The target was small ribosomal subunit protein uS11m from Marchantia polymorpha.

Target sequence: MQKKHGITNMQKKHCITYIQSTFGNTIITLTDYNGNTKTWSSSGSVGFKGSRRSTNYAAQATAENAARVAIQLGFKFVEVRIKGLGYGKESSLRGLKLGGLIITKIRDVTPTPHNGCRPPKKRRV

Starting antibody Fv, numbered sequentially along its heavy (H:) and light (L:) chains: VH: QVQLVQSGAEVKKPGSSVKVSCKASGYTFTSYSISWVRQAPGQGLEYLGYIVPKFDTTNYNDKFKGRVTITADKSTSTAYMELSSLRSEDTAVYYCARSPLEYILSSFDVWGQGTMVTVSS VL: DVVMTQSPLSLPVTLGQPASISCRSSQSLLDSDGNTYLYWFQQRPGQSPRRLIYKASNRSSGVPDRFSGSGSGTDFTLKISRVEAEDVGVYYCMQGLYTPPTFGQGTKLEIK

Structure prediction before any mutation:
């Protein structure tokens, strides 16, 4: 195949997974090397309810489900991009491994707002 | 100063197990992965696997599937590599090395001093 | 596995002269992030490996500027502009893009 697709055979086995952790949910989005979304999963979509959607078990199950779909699509390796301040980051990585993906990179892409935060206002008498 | 200090040399019989420790100091242990690499006498370097202590995630070279277990204790900043069902061809110096999380499989910017493991009858 | 092939495997050099070591990978080591995941290590006699070059051309901290790395894609070179006695040892290239990471066979540098 010519350069029409822009990715190598090894790159076709690599996916990128975004782990978006909020205090109420874990969302896993999985893309190919070109950034095209291939699947996503959330703690709600794997059957967890209410506050249990933010648990470590929910994060692990969510990530495992996404990884199993990725394996079925032919991916083998994953670069992980972690975003957010919520729970379940460690458990999500464990879930990706349990689902069969090999983690090759971990990057924290959470915006760091402390440089953009306004200084605390002085208290006035 | 960043250091990885490994446990001392070991002599083992075939069929037994060895567990090598790698104690980190001088940096934030949970900000790096620890990989294990071995070198048989007079031979090149061979990768065994990694652990990311922050997330307790591991991966192993398929060549050692089922025989290698890599663990870490965050409270002591120590990684461990256990190799089971030892054979004479497992005689080697075993090294630990660290990498930033952005480059789990590579970088290896700091290495331990090595641990000689000798497997003989 | 990605095969890493070094040449020469033995490199006798006169003190003060340049040295050059080649490394070829069976796969491109250029990633979509623009980085080339090729590394060079030095192992002095009786010592553990020490990283010299990361990402093809960047010297590690504390490595003298007589060491340089170059190349792209599948073909890479480590150069020593003037060999010193302390440079004796074995030099390894390594790829760190694909699992498992893999090393070249090593090049033994000796002073003749």
């Amino acid at each position: 195949m010519q350069k029409k697709h822009g990715i190598t055979n090894m790159q076709k086995k690599h996916c990128i997974t975004y782990i978006q952790s909020t205090f109420g949910n874990t969302i896993i989005t999985l893309t190919d090397y070109n950034g095209n979304t291939k699947t996503w999963s959330s703690s709600g979509s794997v059957g967890f309810k209410g506050s249990r959607r933010s648990t470590n078990y929910a994060a692990q199950a969510t990530a495992e489900n996404a990884a199993r779909v990725a394996i079925q699509l032919g991916f083998k390796f994953v670069e992980v991009r972690i975003k957010g301040l919520g729970y379940g980051k460690e458990s999500s990585l464990r879930g990706l491994k349990l689902g069969g993906l090999i983690i090759t990179k971990i990057r924290d892409v959470t915006p760091t707002p402390h440089n953009g935060c306004r200084p605390p206002k002085k208290r006035r008498v | 100063q960043v250091q990885l200090v490994q446990s001392g040399a070991e002599v083992k019989k075939p069929g037994s197990s060895v567990k090598v420790s790698c104690k980190a100091s001088g940096y934030t242990f949970t900000s790096y992965s620890i990989s294990w690499v071995r070198q048989a006498p007079g031979q090149g370097l061979e990768y065994l696997g990694y652990i990311v202590p922050k997330f307790d995630t591991t991966n192993y070279n398929d060549k050692f599937k089922g025989r290698v277990t890599i663990t870490a204790d965050k409270s002591t900043s120590t990684a461990y590599m256990e190799l089971s069902s030892l054979r004479s061809e497992d005689t080697a110096v075993y090294y630990c090395a660290r990498s930033p999380l952005e480059y789990i499989l590579s970088s290896f910017d700091v290495w331990g001093q090595g641990t000689m493991v000798t497997v003989s009858s | 596995d990605v095969v890493m092939t070094q040449s020469p495997l033995s490199l006798p050099v006169t003190l003060g002269q340049p040295a050059s070591i080649s490394c070829r990978s069976s796969q491109s080591l250029l990633d979509s992030d623009g980085n080339t995941y090729l590394y060079w290590f030095q192992q002095r006699p009786g010592q553990s490996p020490r990283r010299l070059i990361y990402k093809a051309s960047n010297r590690s901290s504390g490595v003298p500027d007589r060491f340089s790395g170059s190349g792209s894609g599948t073909d890479f070179t480590l150069k020593i502009s003037r060999v010193e006695a302390e440079d004796v040892g074995v030099y390894y290239c390594m790829q760190g893009l694909y699992t498992p990471p893999t090393f070249g066979q090593g090049t033994k540098l000796e002073i003749k």

All structures and outcomes here came from prediction, and no affinity was measured.

The first trial made the replacement H:K54E in CDR-H2, and computed binding went down. Neither this variant nor the starting design could be placed reliably on the target, so no contact explained the cost of reversing the charge.

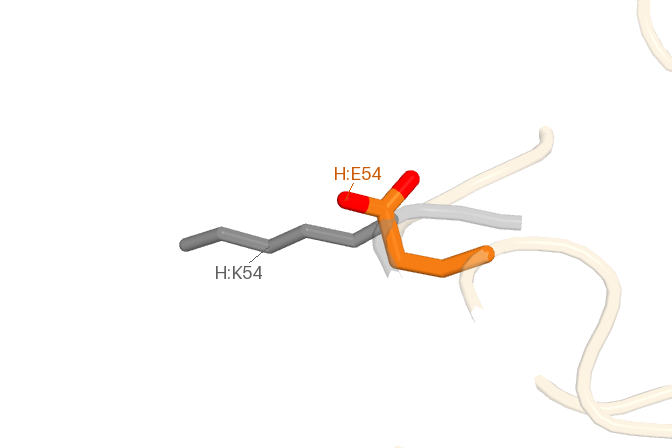
H:K54E, with the old side chain gray and the new one orange; target residues, blue in other close-ups, were too distant to draw. Throughout, dashed lines are the polar contacts of just the one model drawn; the text counts only contacts that most of the models share.

With H:F55Y, also in CDR-H2, computed binding went up. The complex now had a well-defined pose, with the tyrosine against target E90, L93 and I106. A ring with a polar tip may have suited this partly charged, partly hydrophobic patch, although no hydrogen bond explained the advantage over phenylalanine. This variant became the incumbent.

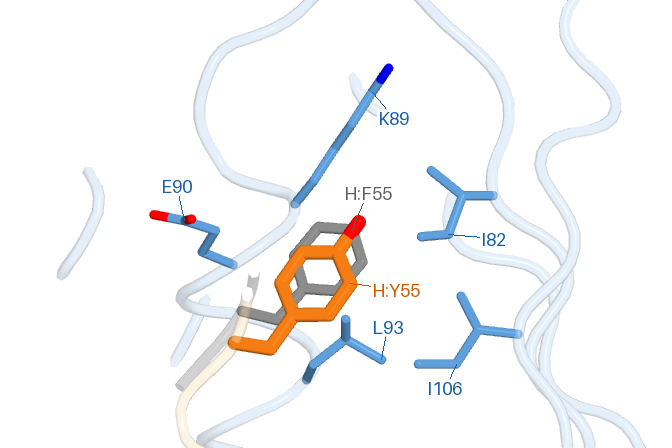
H:F55Y among target I82, K89, E90, L93 and I106.

Pairing H:I104T in CDR-H3 with L:D33Q in CDR-L1 sent computed binding sharply down. The isoleucine had lain along target T104, K105 and I106, while the aspartate had formed salt bridges with target K105 and R107. The variant had no dependable pose. Less hydrophobic surface, the missing negative charge, or both could have been responsible.

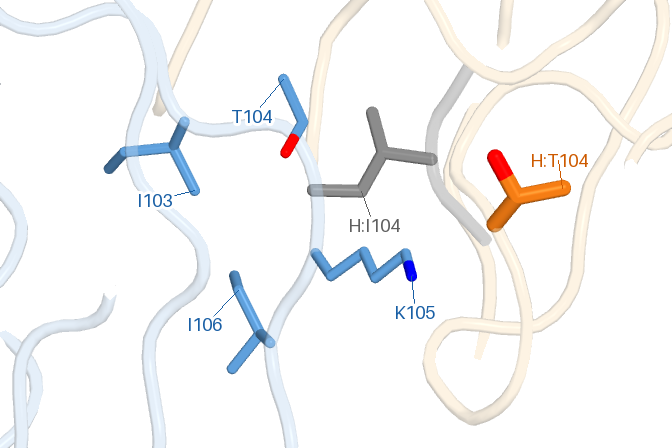
H:I104T laid onto the incumbent's pose, beside target I103, T104, K105 and I106.

Trial 4 combined H:Y50Q in CDR-H2 with L:Y98L in CDR-L3, and computed binding fell steeply. H:Y50 had hydrogen-bonded to the backbone of target I103, and L:Y98 had rested against target M10 and H14. Glutamine might have lacked the reach and leucine the broad face of tyrosine, but the pose became uncertain and neither replacement was tested alone.

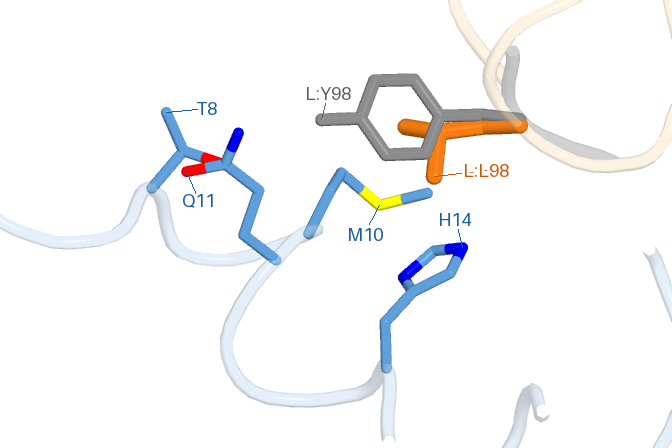
L:Y98L superimposed on the incumbent's pose, with target T8, M10, Q11 and H14.

H:Y55N and L:D33W together drove computed binding far down. The first removed the ring lying against target E90, L93 and I106. The second put a bulky, neutral indole where a carboxylate had met target K105 and R107. Either change could have accounted for the loss of a reliable pose.

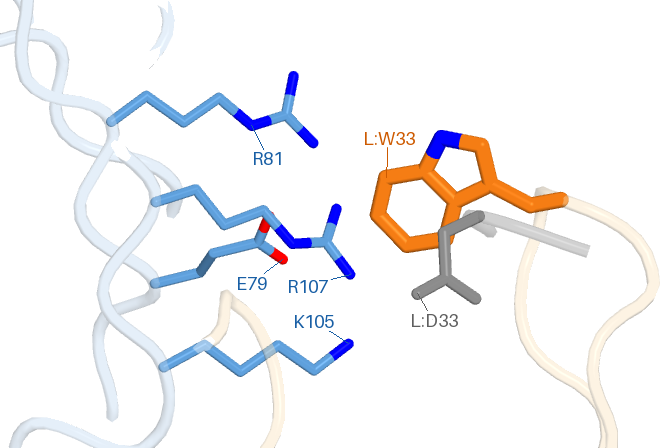
L:D33W laid onto the incumbent's pose, near target E79, R81, K105 and R107.

Trial 6 tested L:D31H in CDR-L1, and computed binding went down by a large margin. The aspartate had packed against and hydrogen-bonded to target Y33, and had made a salt bridge with target K105, despite the nearby negative charge of target E79. The histidine variant could not be placed with confidence, suggesting that this particular incumbent relied on those polar contacts.

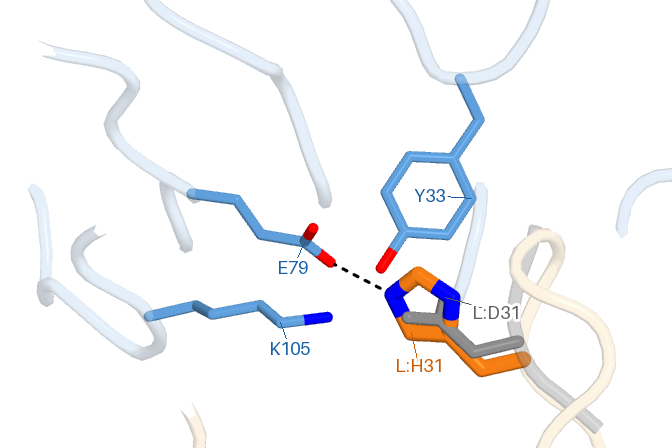
L:D31H with target Y33, E79 and K105.

When H:Y55W was tried alone, computed binding dropped heavily. No trustworthy pose remained. Tryptophan kept the position aromatic, so its larger ring system may simply have fitted poorly against target E90, L93 and I106.

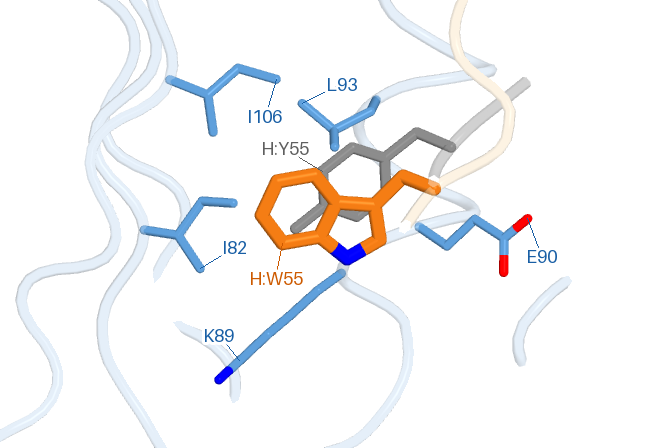
H:Y55W among target I82, K89, E90, L93 and I106.

The CDR-H2 pair H:V52F and H:K54N also took computed binding far down. The valine had sat against target I106, whereas the lysine had only grazed target E90. Crowding by phenylalanine was plausible, but with the pose unresolved and both positions changed, the asparagine could not be excluded.

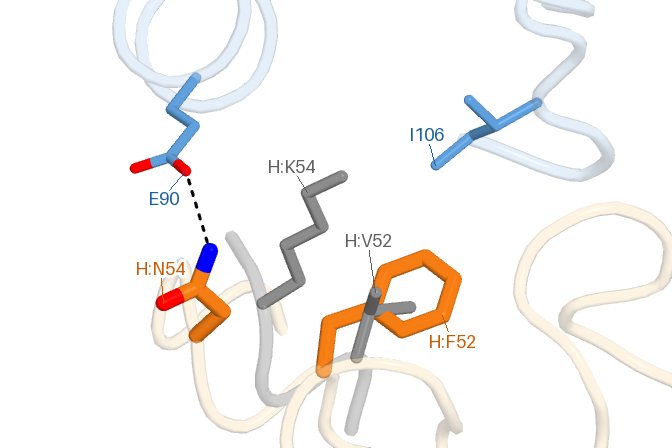
H:V52F and H:K54N beside target E90 and I106.

H:S107G in CDR-H3 left computed binding essentially unchanged. Neither serine nor glycine made a persistent contact with the target, which probably explained the indifference. The incumbent stayed, still carrying only H:F55Y.

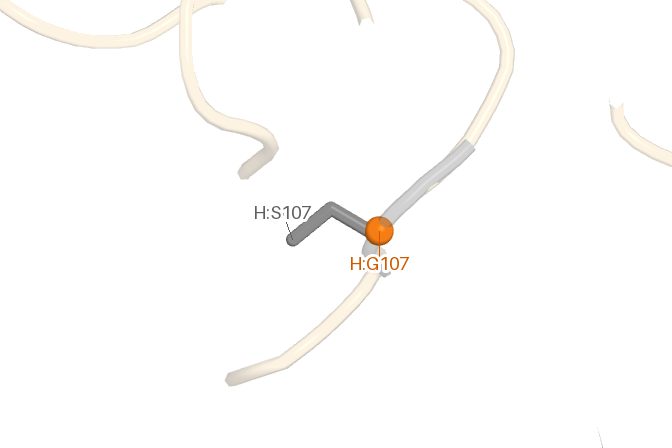
H:S107G, with no target residue near enough to draw.

Trial 10 joined H:T57Q in CDR-H2 to H:E102K in CDR-H3, and computed binding went down sharply. The threonine had brushed target L93 and I103, and the glutamate had packed against target R107. A lysine beside that arginine could have been repelled, although the variant gave no clear pose and the glutamine's share was unknown.

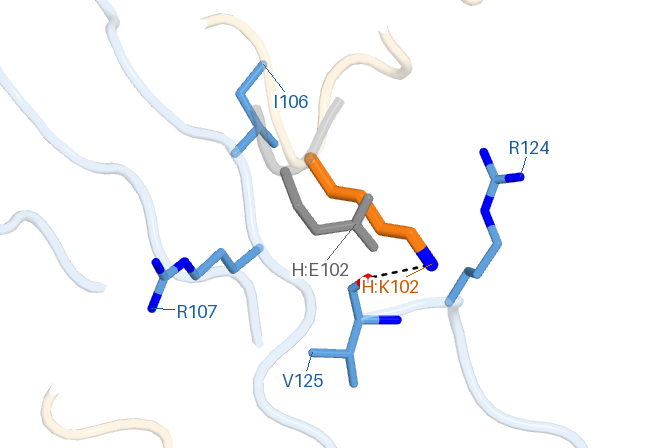
H:E102K with target I106, R107, R124 and V125.

With H:T57L in CDR-H2 and L:S32V in CDR-L1, computed binding rose. Leucine settled against target I103, which threonine had scarcely reached, and valine kept the serine's contact with target Y33. Elsewhere, L:Q27 left target M10, and L:D31 lost its hydrogen bond to target Y33. Better hydrophobic packing at either site may have outweighed those losses. Both replacements passed into the new incumbent.

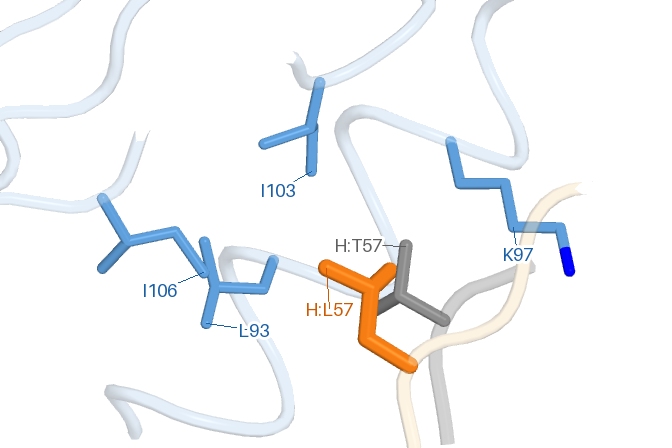
H:T57L near target L93, K97, I103 and I106.

Trial 12 combined L:D31H with L:T99A in CDR-L3, and computed binding went up strongly. Position L:31 exchanged its salt bridge with target K105 for packing against target M10 and Y33, while alanine retained the threonine's contacts with target F77 and I102. The pose shifted: H:N59 reached target I102, L:V32 reached target M10, and H:I104 formed a backbone-to-backbone hydrogen bond with target T104.

The same histidine had been very costly in trial 6, so its effect seemed to depend on context. The smaller L:A99, the inherited H:L57 and L:V32, or some combination may have allowed an arrangement that accommodated it. The pair was carried forward, with neither replacement earning the credit alone.

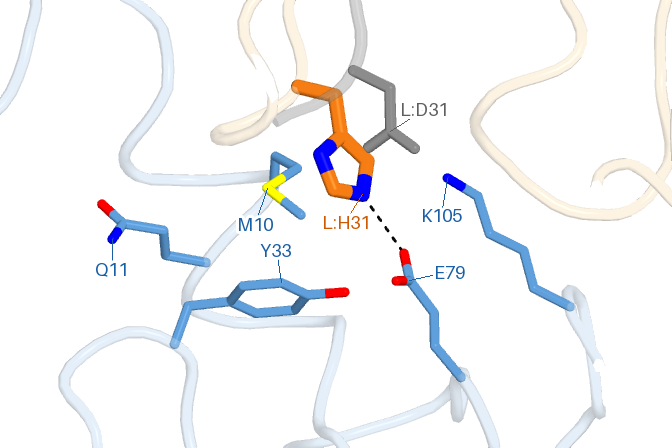
L:D31H with target M10, Q11, Y33, E79 and K105.

After H:L105S in CDR-H3, computed binding went down. Leucine had leaned on target T104, but serine found no lasting partner, and L:A99 also lost touch with target I102. The small polar side chain was probably too short to maintain the packing.

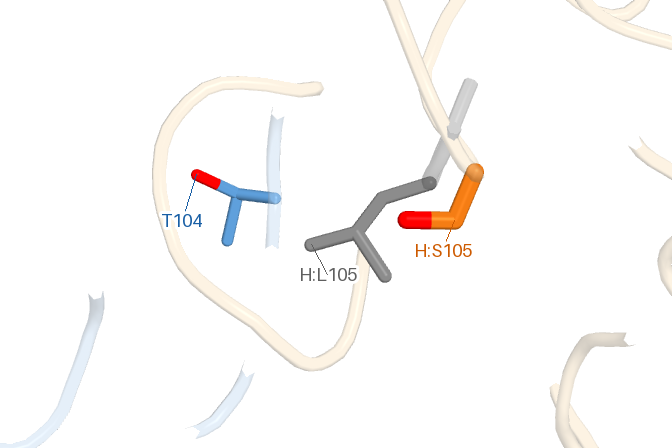
H:L105S beside target T104.

Making H:P100I and H:L105H together in CDR-H3 brought computed binding a long way down. Isoleucine lost the proline's contact with target R124, although histidine still met target T104. In the altered pose, H:E102 gained a salt bridge with target R107, L:Q27 met target M10, and L:H31 met target E79. However, H:N59 left target I102, and L:H31 and L:V32 both left target M10. Proline may have held the loop in a useful shape, but its role could not be separated from the histidine's.

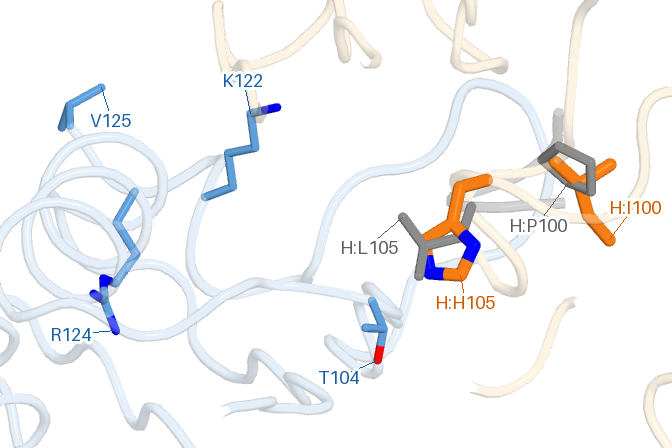
H:P100I and H:L105H with target T104, K122, R124 and V125.

Trial 15 paired H:Y55A with H:N59F in CDR-H2, and computed binding declined. Alanine still touched target E90 and L93, and its backbone hydrogen-bonded to target R94, but it did not reach target I106. Phenylalanine kept the asparagine's contact with target I102. As the pose moved, H:E102 gained backbone hydrogen bonds with target K105 and I106 and a salt bridge with target R107. Meanwhile, H:I104 lost its backbone bond to target T104, and L:H31 and L:V32 parted from target M10. The new polar contacts apparently did not repay these losses, whichever replacement caused them.

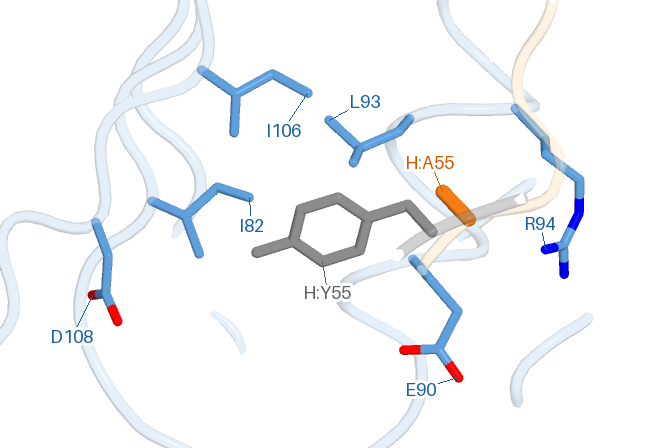
H:Y55A among target I82, E90, L93, R94, I106 and D108.

The best design overall came from trial 12 and carried H:F55Y, H:T57L, L:D31H, L:S32V and L:T99A. Its computed binding stood far above that of the start, and its interface was confidently predicted.

Final sequence: VH: QVQLVQSGAEVKKPGSSVKVSCKASGYTFTSYSISWVRQAPGQGLEYLGYIVPKYDLTNYNDKFKGRVTITADKSTSTAYMELSSLRSEDTAVYYCARSPLEYILSSFDVWGQGTMVTVSS VL: DVVMTQSPLSLPVTLGQPASISCRSSQSLLHVDGNTYLYWFQQRPGQSPRRLIYKASNRSSGVPDRFSGSGSGTDFTLKISRVEAEDVGVYYCMQGLYAPPTFGQGTKLEIK

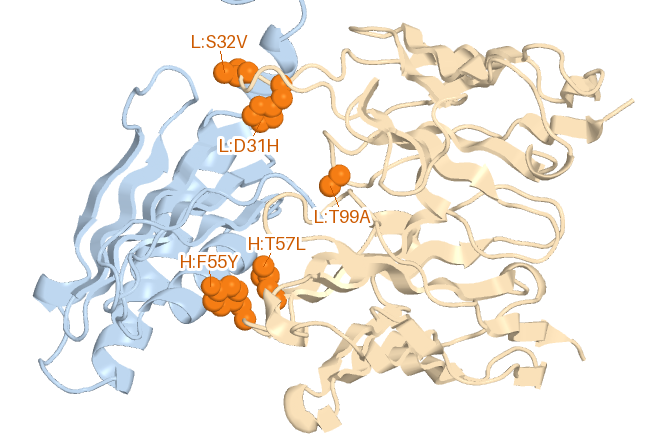
The whole final complex, with the target pale blue, the binder pale orange and side chains differing from the start as orange spheres.

The predictions favored a heavy chain that covered target I102 to R107 with close packing and hydrogen bonds to the backbone. The clearest preferences were tyrosine at H:55, against target E90, L93 and I106, and leucine over serine at H:105, against target T104. H:Y50 bonded to the backbone of target I103, while the backbones of H:L101 and H:I104 paired with target I106 and T104, respectively. Support for aliphatic side chains at H:57 and H:104, proline at H:100 and glutamate at H:102 came only from paired replacements.

On the light chain, the favored arrangement kept an acidic L:D33 at target K105 and an aromatic L:Y98 against target M10, K13, H14 and F77. L:H31 and L:V32 covered target M10 and Y33, alongside a small L:A99 at target F77 and I102. The predictions argued against phenylalanine or tryptophan at H:55, against L:H31 without its accompanying replacements, and more tentatively against bulk at H:52 or positive charge at H:102. They also disfavored the shifted poses that gained a salt bridge to target R107 while pulling L:H31 and L:V32 away from target M10.